# Reshaping a minibinder against a DUF1971 protein

The target was a bacterial DUF1971 domain-containing protein.

Target sequence: MKSLPNNVSPYKRTPTFTENTIPKGLLAEHRTKEGTWGLVVVESGSLIYTITEPGFEEAVTLSPEQRGVVMPGQRHHVRASGAVQFYVEFYK

Starting minibinder: DFADSIVRWMPPELKPAEVAALRRVARRTRSRRRLYALADRIAGGDDAKRRHLRASLLVFLEYYAQ

In silico complex, binder last:
Amino acid sequence: MKSLPNNVSPYKRTPTFTENTIPKGLLAEHRTKEGTWGLVVVESGSLIYTITEPGFEEAVTLSPEQRGVVMPGQRHHVRASGAVQFYVEFYK
Amino acid sequence: DFADSIVRWMPPELKPAEVAALRRVARRTRSRRRLYALADRIAGGDDAKRRHLRASLLVFLEYYAQ
């Protein structure tokens, strides 16, 4: 899991999602537009963050103690592993 | 395409007519303002539906790569 670069700043965050309100597009493989980083912040429960880029495949369990970094253009998807509350902060 | 992509991100409770309306508008504009206005009209006075639609739009518009 990569870290956010030092030269980006947050500009928008989502509302908090639950396992019942996760946008369907996040559950399928997708990627952000160029130049947009994301920080997945879990407030409670856990979320499986899976990077699906060839050569960089990785699955990370996100939790209140483990944030996820969305790299611009990197293919990924998420899956709730039970009850969860999380949000995404977008950086550029 | 943009219109086909955006409808796939919407909450499942949208009725077919509401999906069709969104697709029609999305074929003509990528304006956040116009898309959020449509979401508000679709939700009517249902605050929970409005919040869910707006959140889905927000995420889609940050993630869409053509």

Every structure and every shift in binding described here was computed, and none was checked by measurement.

## Helix 4 and helix 1

We began with V59I, E62S and Y63R, and as a result of these changes, predicted affinity was lost. On the binder's helix 4, Val59 had touched the target's Phe17 and Pro23, Glu62 had formed a salt bridge with target Lys12, and Tyr63 had rested against target His30 and Phe90. The variant could not be placed reliably, and no single change could be blamed.

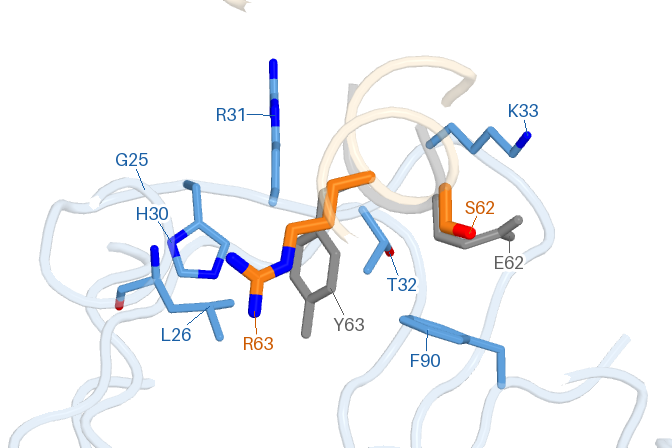
Y63R and E62S overlaid on the earlier pose near target His30, Lys33 and Phe90, with old side chains gray, new ones orange and target residues blue. Dashes in these pictures mark polar contacts in a single prediction; the description keeps to bonds found in a majority of the models.

Round two tried W9T and L58Q, and this variant was predicted to associate about as readily as the incumbent, our best design so far. On helix 1, binder Trp9 had covered target Pro23, Gly25, Leu26 and His30, whereas threonine reached only Gly25. Binder Gln58, meanwhile, gained a hydrogen bond to the backbone of target Arg13. A loss and a gain may have cancelled, and neither change was kept.

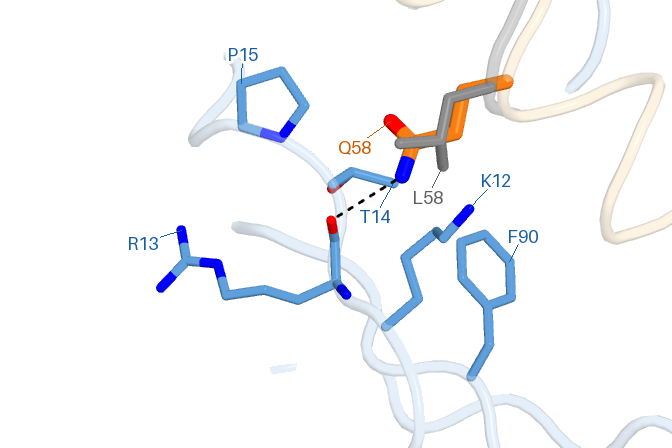
L58Q beside target Arg13, Thr14 and Phe90.

Compared with the incumbent, the binder carrying W9Y and V59F showed a loss of predicted affinity. Both original side chains had touched target Pro23 and Leu26. Phenylalanine may have been too bulky for the valine's place, but with paired changes and no dependable pose, that remained a guess.

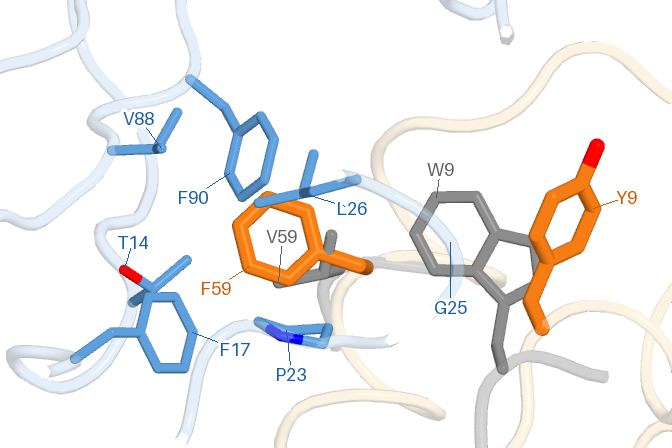
V59F and W9Y near target Phe17, Pro23 and Leu26.

## The end of helix 4 and target Lys33

If Y63L was made alone, the prediction ran, the binder would bind better. Leucine gave up the tyrosine's contacts around target His30, lay against target Thr36 and Phe90, and formed a backbone hydrogen bond with target Lys33. Now notice its neighbor: binder Tyr64 picked up target Leu26 and His30. The gain plausibly came from adjacent side chains sharing the surface more effectively. This design became the incumbent.

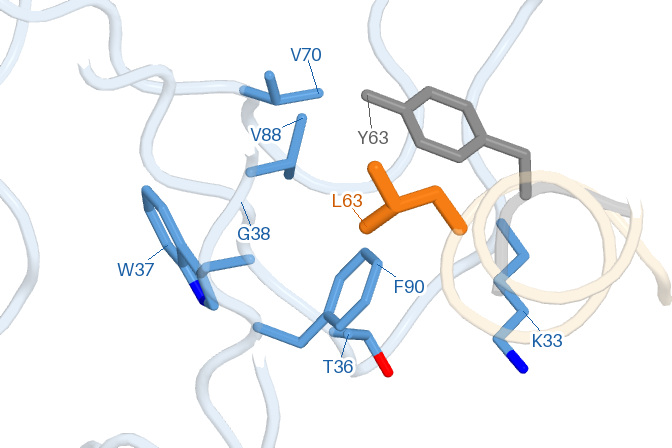
Y63L among target Lys33, Thr36, Val70 and Phe90.

With E62P introduced, modelled affinity fell sharply. Consider what binder Glu62 had been doing: it hydrogen-bonded to target Tyr11, paired with target Lys12, touched target Phe90 and made a backbone hydrogen bond to target Lys33. Proline has no charge and tends to disrupt helices, and either property could explain why no convincing pose emerged.

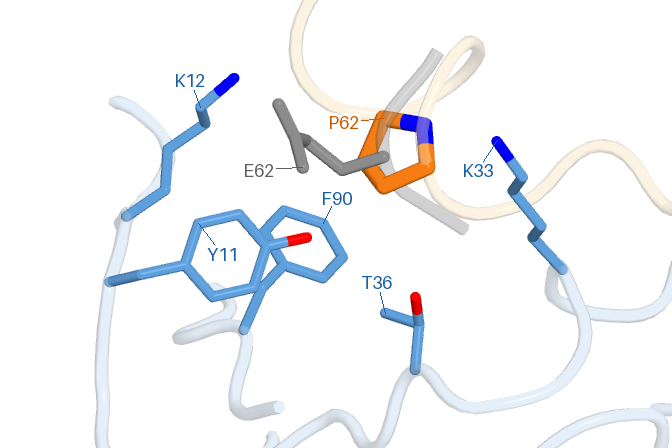
E62P near target Tyr11, Lys12 and Lys33.

Round six brought H52Q, L63F and Y64F, and as a result predicted affinity was neither gained nor lost. Binder Phe63 reached further than leucine, to target Gly38, Val70 and Val88. However, Gln52 lost the histidine's hydrogen bond to the backbone of target Thr21, and Phe64, lacking a hydroxyl, lost the bond to target His76. The extra packing brought no net benefit, and the incumbent stayed.

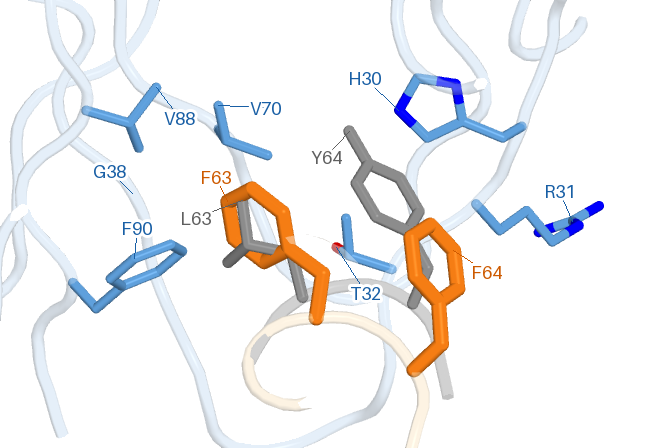
L63F and Y64F with target His30, Thr32, Val70 and Val88.

## Helix 3 and the loops

The R34A variant was expected to associate about as readily as the incumbent. Neither arginine nor alanine at this position on the binder's helix 3 made lasting contact with the target, which probably explains the indifference. The change was not kept.

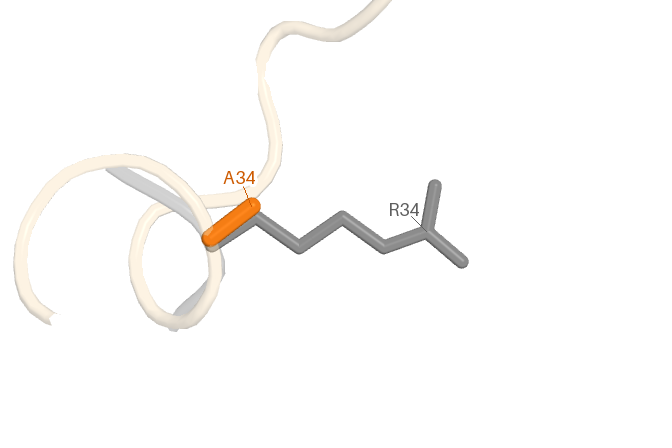
R34A, with no target residue close enough to draw.

Against the incumbent, the binder carrying M10E and E62W showed a large loss of computed affinity and had no trustworthy pose. Binder Met10, in a loop, had only grazed target Lys24, whereas Glu62 had engaged target Tyr11 and Lys12. Losing the glutamate was the likelier cause, although this round did not separate the changes.

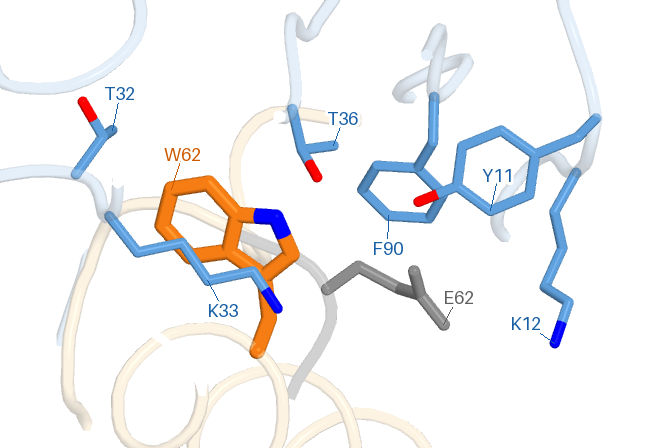
E62W overlaid on the earlier pose near target Tyr11, Lys12 and Phe90.

What if A65P was made? The binder was predicted to bind worse. In the binder's tail, alanine and proline both merely brushed target Lys33, but nearby binder Leu61 lost its backbone hydrogen bond to that lysine, and Leu58 lost touch with target Phe90. Proline's rigid backbone may have distorted the end of the helix.

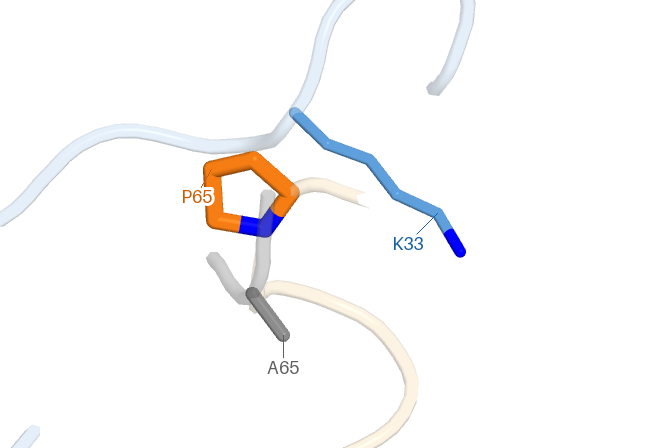
A65P beside target Lys33.

## Around target Phe90

With L58M and L63M introduced, predicted affinity held steady. Binder Met58 added target Pro15 to the leucine's contacts, and Met63 extended to target Thr32, Trp37, Gly38 and Val70. These flexible, nonpolar side chains seemed to fit, but touching more of the target did not displace the incumbent.

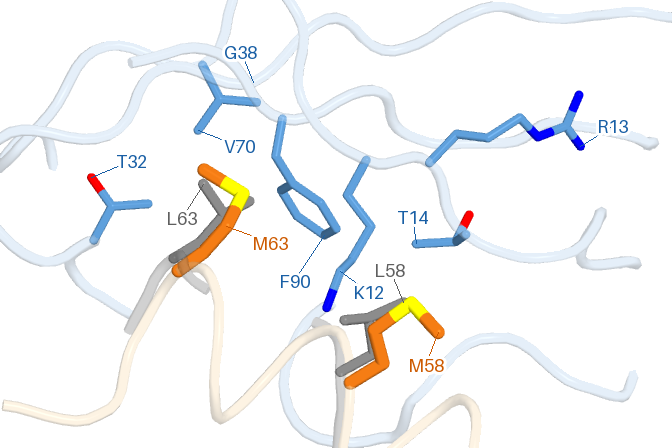
L63M and L58M among target Thr14, Gly38, Val70 and Phe90.

Next came V59E and L63I, and as a result a great deal of predicted affinity was lost. Binder Val59 had sat against target Phe17 and Pro23, a nonpolar patch where burying a carboxylate should be costly. Isoleucine, branched close to the backbone, might also have fitted poorly beside target Phe90. Without a reliable pose, both ideas remained inferences.

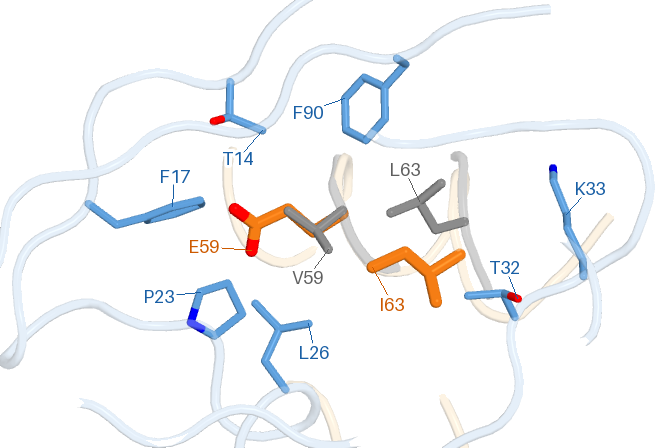
L63I and V59E overlaid on the earlier pose near target Phe17, Pro23 and Phe90.

Round twelve tried L63F alone, and the variant was modelled as associating about as readily as the incumbent. The ring added contacts including target Trp37, Val70 and Val88, but binder Tyr64 lost target Leu26 and its hydrogen bond to target His76. One position apparently gained at its neighbor's expense, and leucine stayed. Since phenylalanine was tolerated, the original tyrosine's drawback may have been its hydroxyl more than its ring.

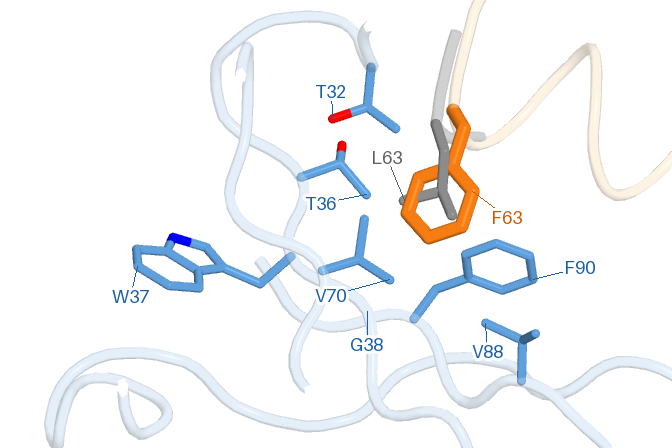
L63F among target Trp37, Val70, Val88 and Phe90.

Relative to the incumbent, the binder carrying P12Q, L63Q and A65E showed a loss of predicted affinity. Binder Gln12 made firmer contact with target Lys24, but Gln63 gave up the leucine's packing against target Thr36 and Phe90, and Glu65 brought a negative charge close to target Glu34. Binder Leu61 again lost its backbone bond to target Lys33. Poorer packing and charge repulsion could both have contributed.

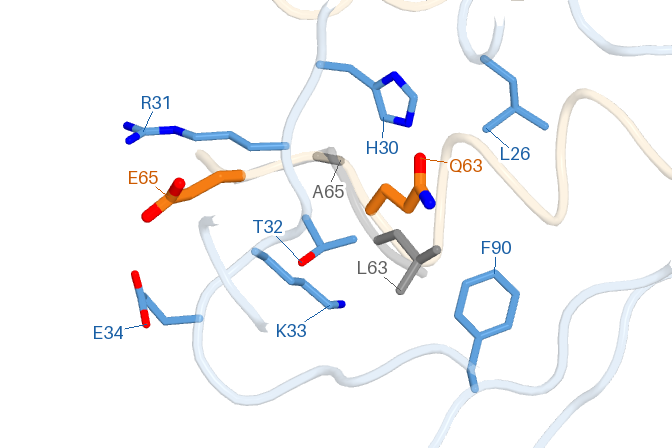
L63Q and A65E near target Thr32, Lys33, Glu34 and Phe90.

If L58F and A65L were made together, the binder was expected to bind worse. Binder Leu58 had fitted against target Lys12, Thr14 and Phe90, while Ala65 had hardly reached target Lys33. Either larger side chain might have crowded the interface, but the variant's placement was too uncertain to say.

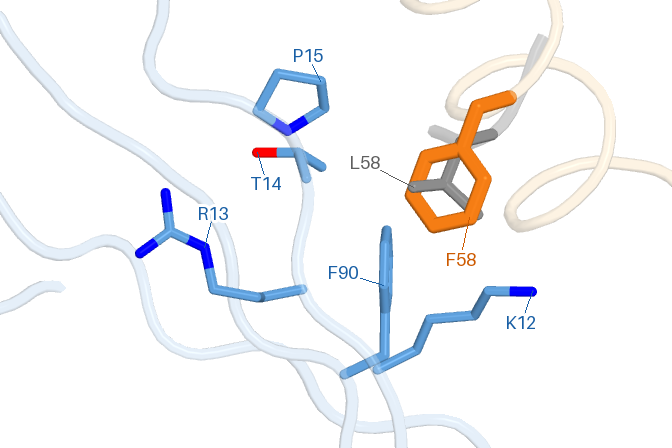
L58F near target Lys12, Thr14 and Phe90.

With L58S introduced alone, computed affinity fell. Serine only skimmed target Lys12, Thr14 and Phe90, and binder Val59 lost contact with target Pro23. A new hydrogen bond from binder Tyr36 to target Lys12 did not make up the difference. Position 58 seemed to need enough length to reach the target.

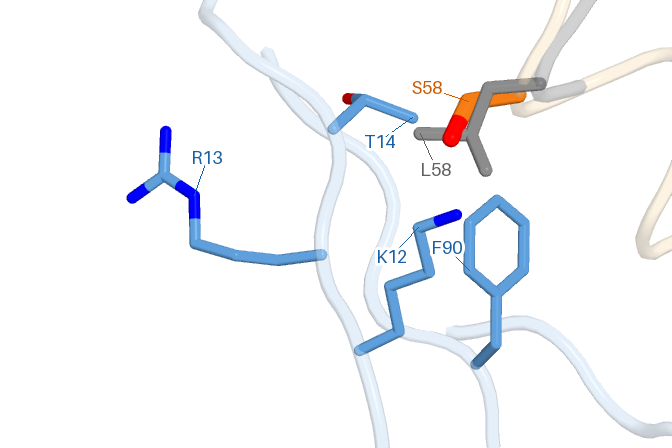
L58S with target Lys12, Arg13, Thr14 and Phe90.

## The target's stretch from Arg13 to Leu26

Round sixteen combined W9F and P12D, and as a result predicted affinity was gained. Binder Phe9 kept the tryptophan's contacts with target Pro23, Gly25 and His30 and added a backbone hydrogen bond with Gly25, while target Leu26 now met binder Val59. Binder Asp12, like the proline, only grazed target Lys24, though its opposite charge may have helped. Neither change could be credited alone, and both joined Y63L in the new incumbent.

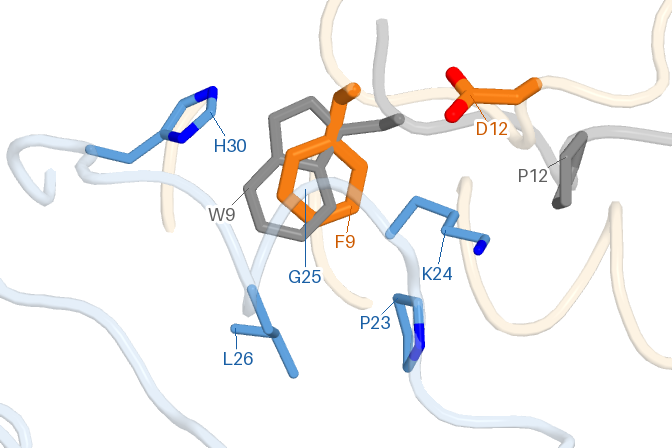
W9F and P12D beside target Pro23, Lys24, Gly25 and His30.

The variant with H52R, A55L and A65S was predicted to associate far less readily than that incumbent. Binder Arg52 lost the histidine's packing and hydrogen bond at target Thr21. Leu55 touched target Pro15 and Phe17 as alanine had, and Ser65 remained at the fringe of target Lys33. The Thr21 contact had also vanished in round six without a net penalty, so the contacts did not readily explain so large a drop.

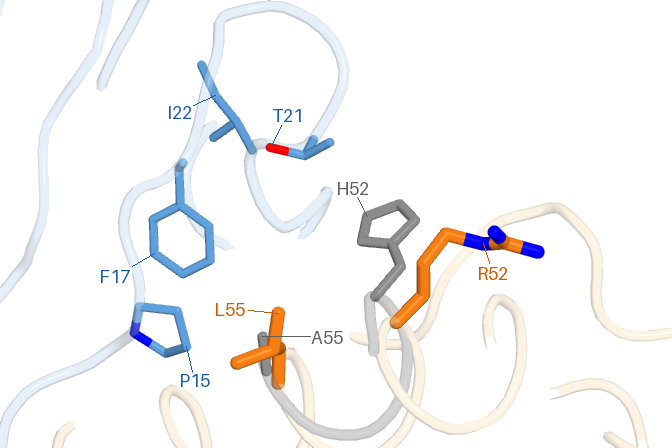
A55L and H52R near target Pro15, Phe17 and Thr21.

In comparison with the incumbent, the binder carrying D1S, F9N and L58Q showed a large gain in predicted affinity, and all three changes were kept. Binder Gln58 preserved the leucine's packing against target Thr14 and Phe90 while hydrogen-bonding to the backbone of target Arg13, a natural role for an amide beside a strand. Binder Asn9 only brushed the target, and position 1 made no steady contact before or after. Recall, though, that L58Q had made the same bond alongside W9T with no net gain. The credit therefore belonged to the combination, and the contacts left the size of the gain unexplained.

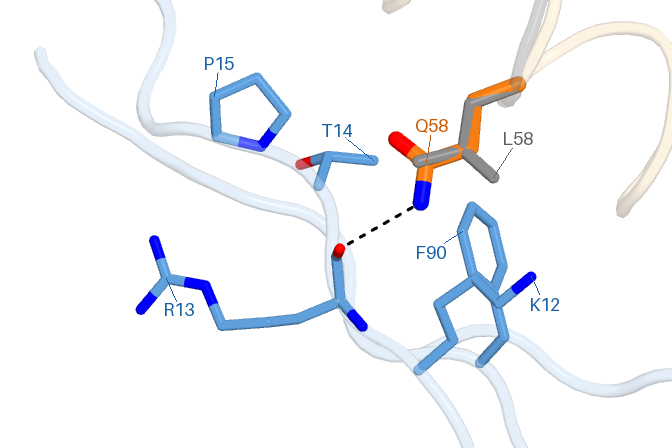
L58Q alongside target Lys12, Arg13, Thr14 and Phe90.

## The whole interface

The best design overall carried D1S, W9N, P12D, L58Q and Y63L, and it was predicted to bind far better than the starting minibinder.

Its sequence: SFADSIVRNMPDELKPAEVAALRRVARRTRSRRRLYALADRIAGGDDAKRRHLRASLQVFLELYAQ

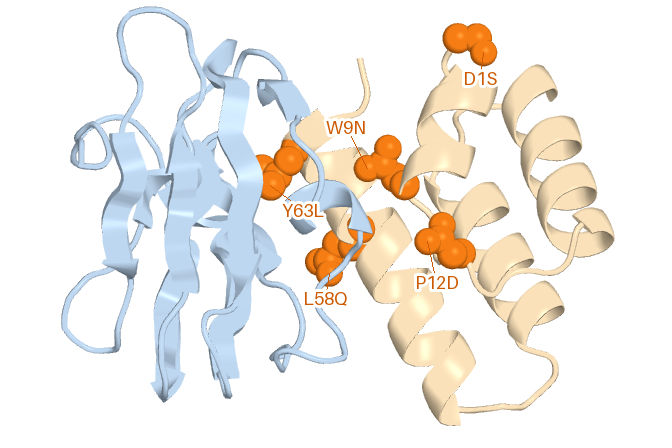
The whole final complex, with the target pale blue, the binder pale orange and side chains that differ from the start as orange spheres.

So what did this target want from a binder? The predictions favored an interface carried by helix 4. At position 58, they favored a side chain long enough to reach target Thr14 and Phe90, with glutamine also bonding to the backbone of target Arg13. They favored keeping Glu62 against target Tyr11 and Lys12, and keeping small, nonpolar Ala55 and Val59 against target Pro15, Phe17 and Pro23, although those two were only changed alongside others.

At binder position 63, the predictions favored a hydrophobic residue beside target Phe90: leucine beat tyrosine, and phenylalanine and methionine designs did about as well as leucine. Binder Tyr64 could then cover target His30 and bond to target His76, while backbone hydrogen bonds held target Lys33. Elsewhere, the best design needed no aromatic ring at position 9, and its Asp12 formed a salt bridge with target Lys24.

The clearest things to avoid, by these predictions, were proline at binder position 62 or 65 and serine at 58. More tentatively, because the changes came in groups, they argued against bulk or charge at 59, arginine or glutamine at 63, and an acid at 65 beside target Glu34.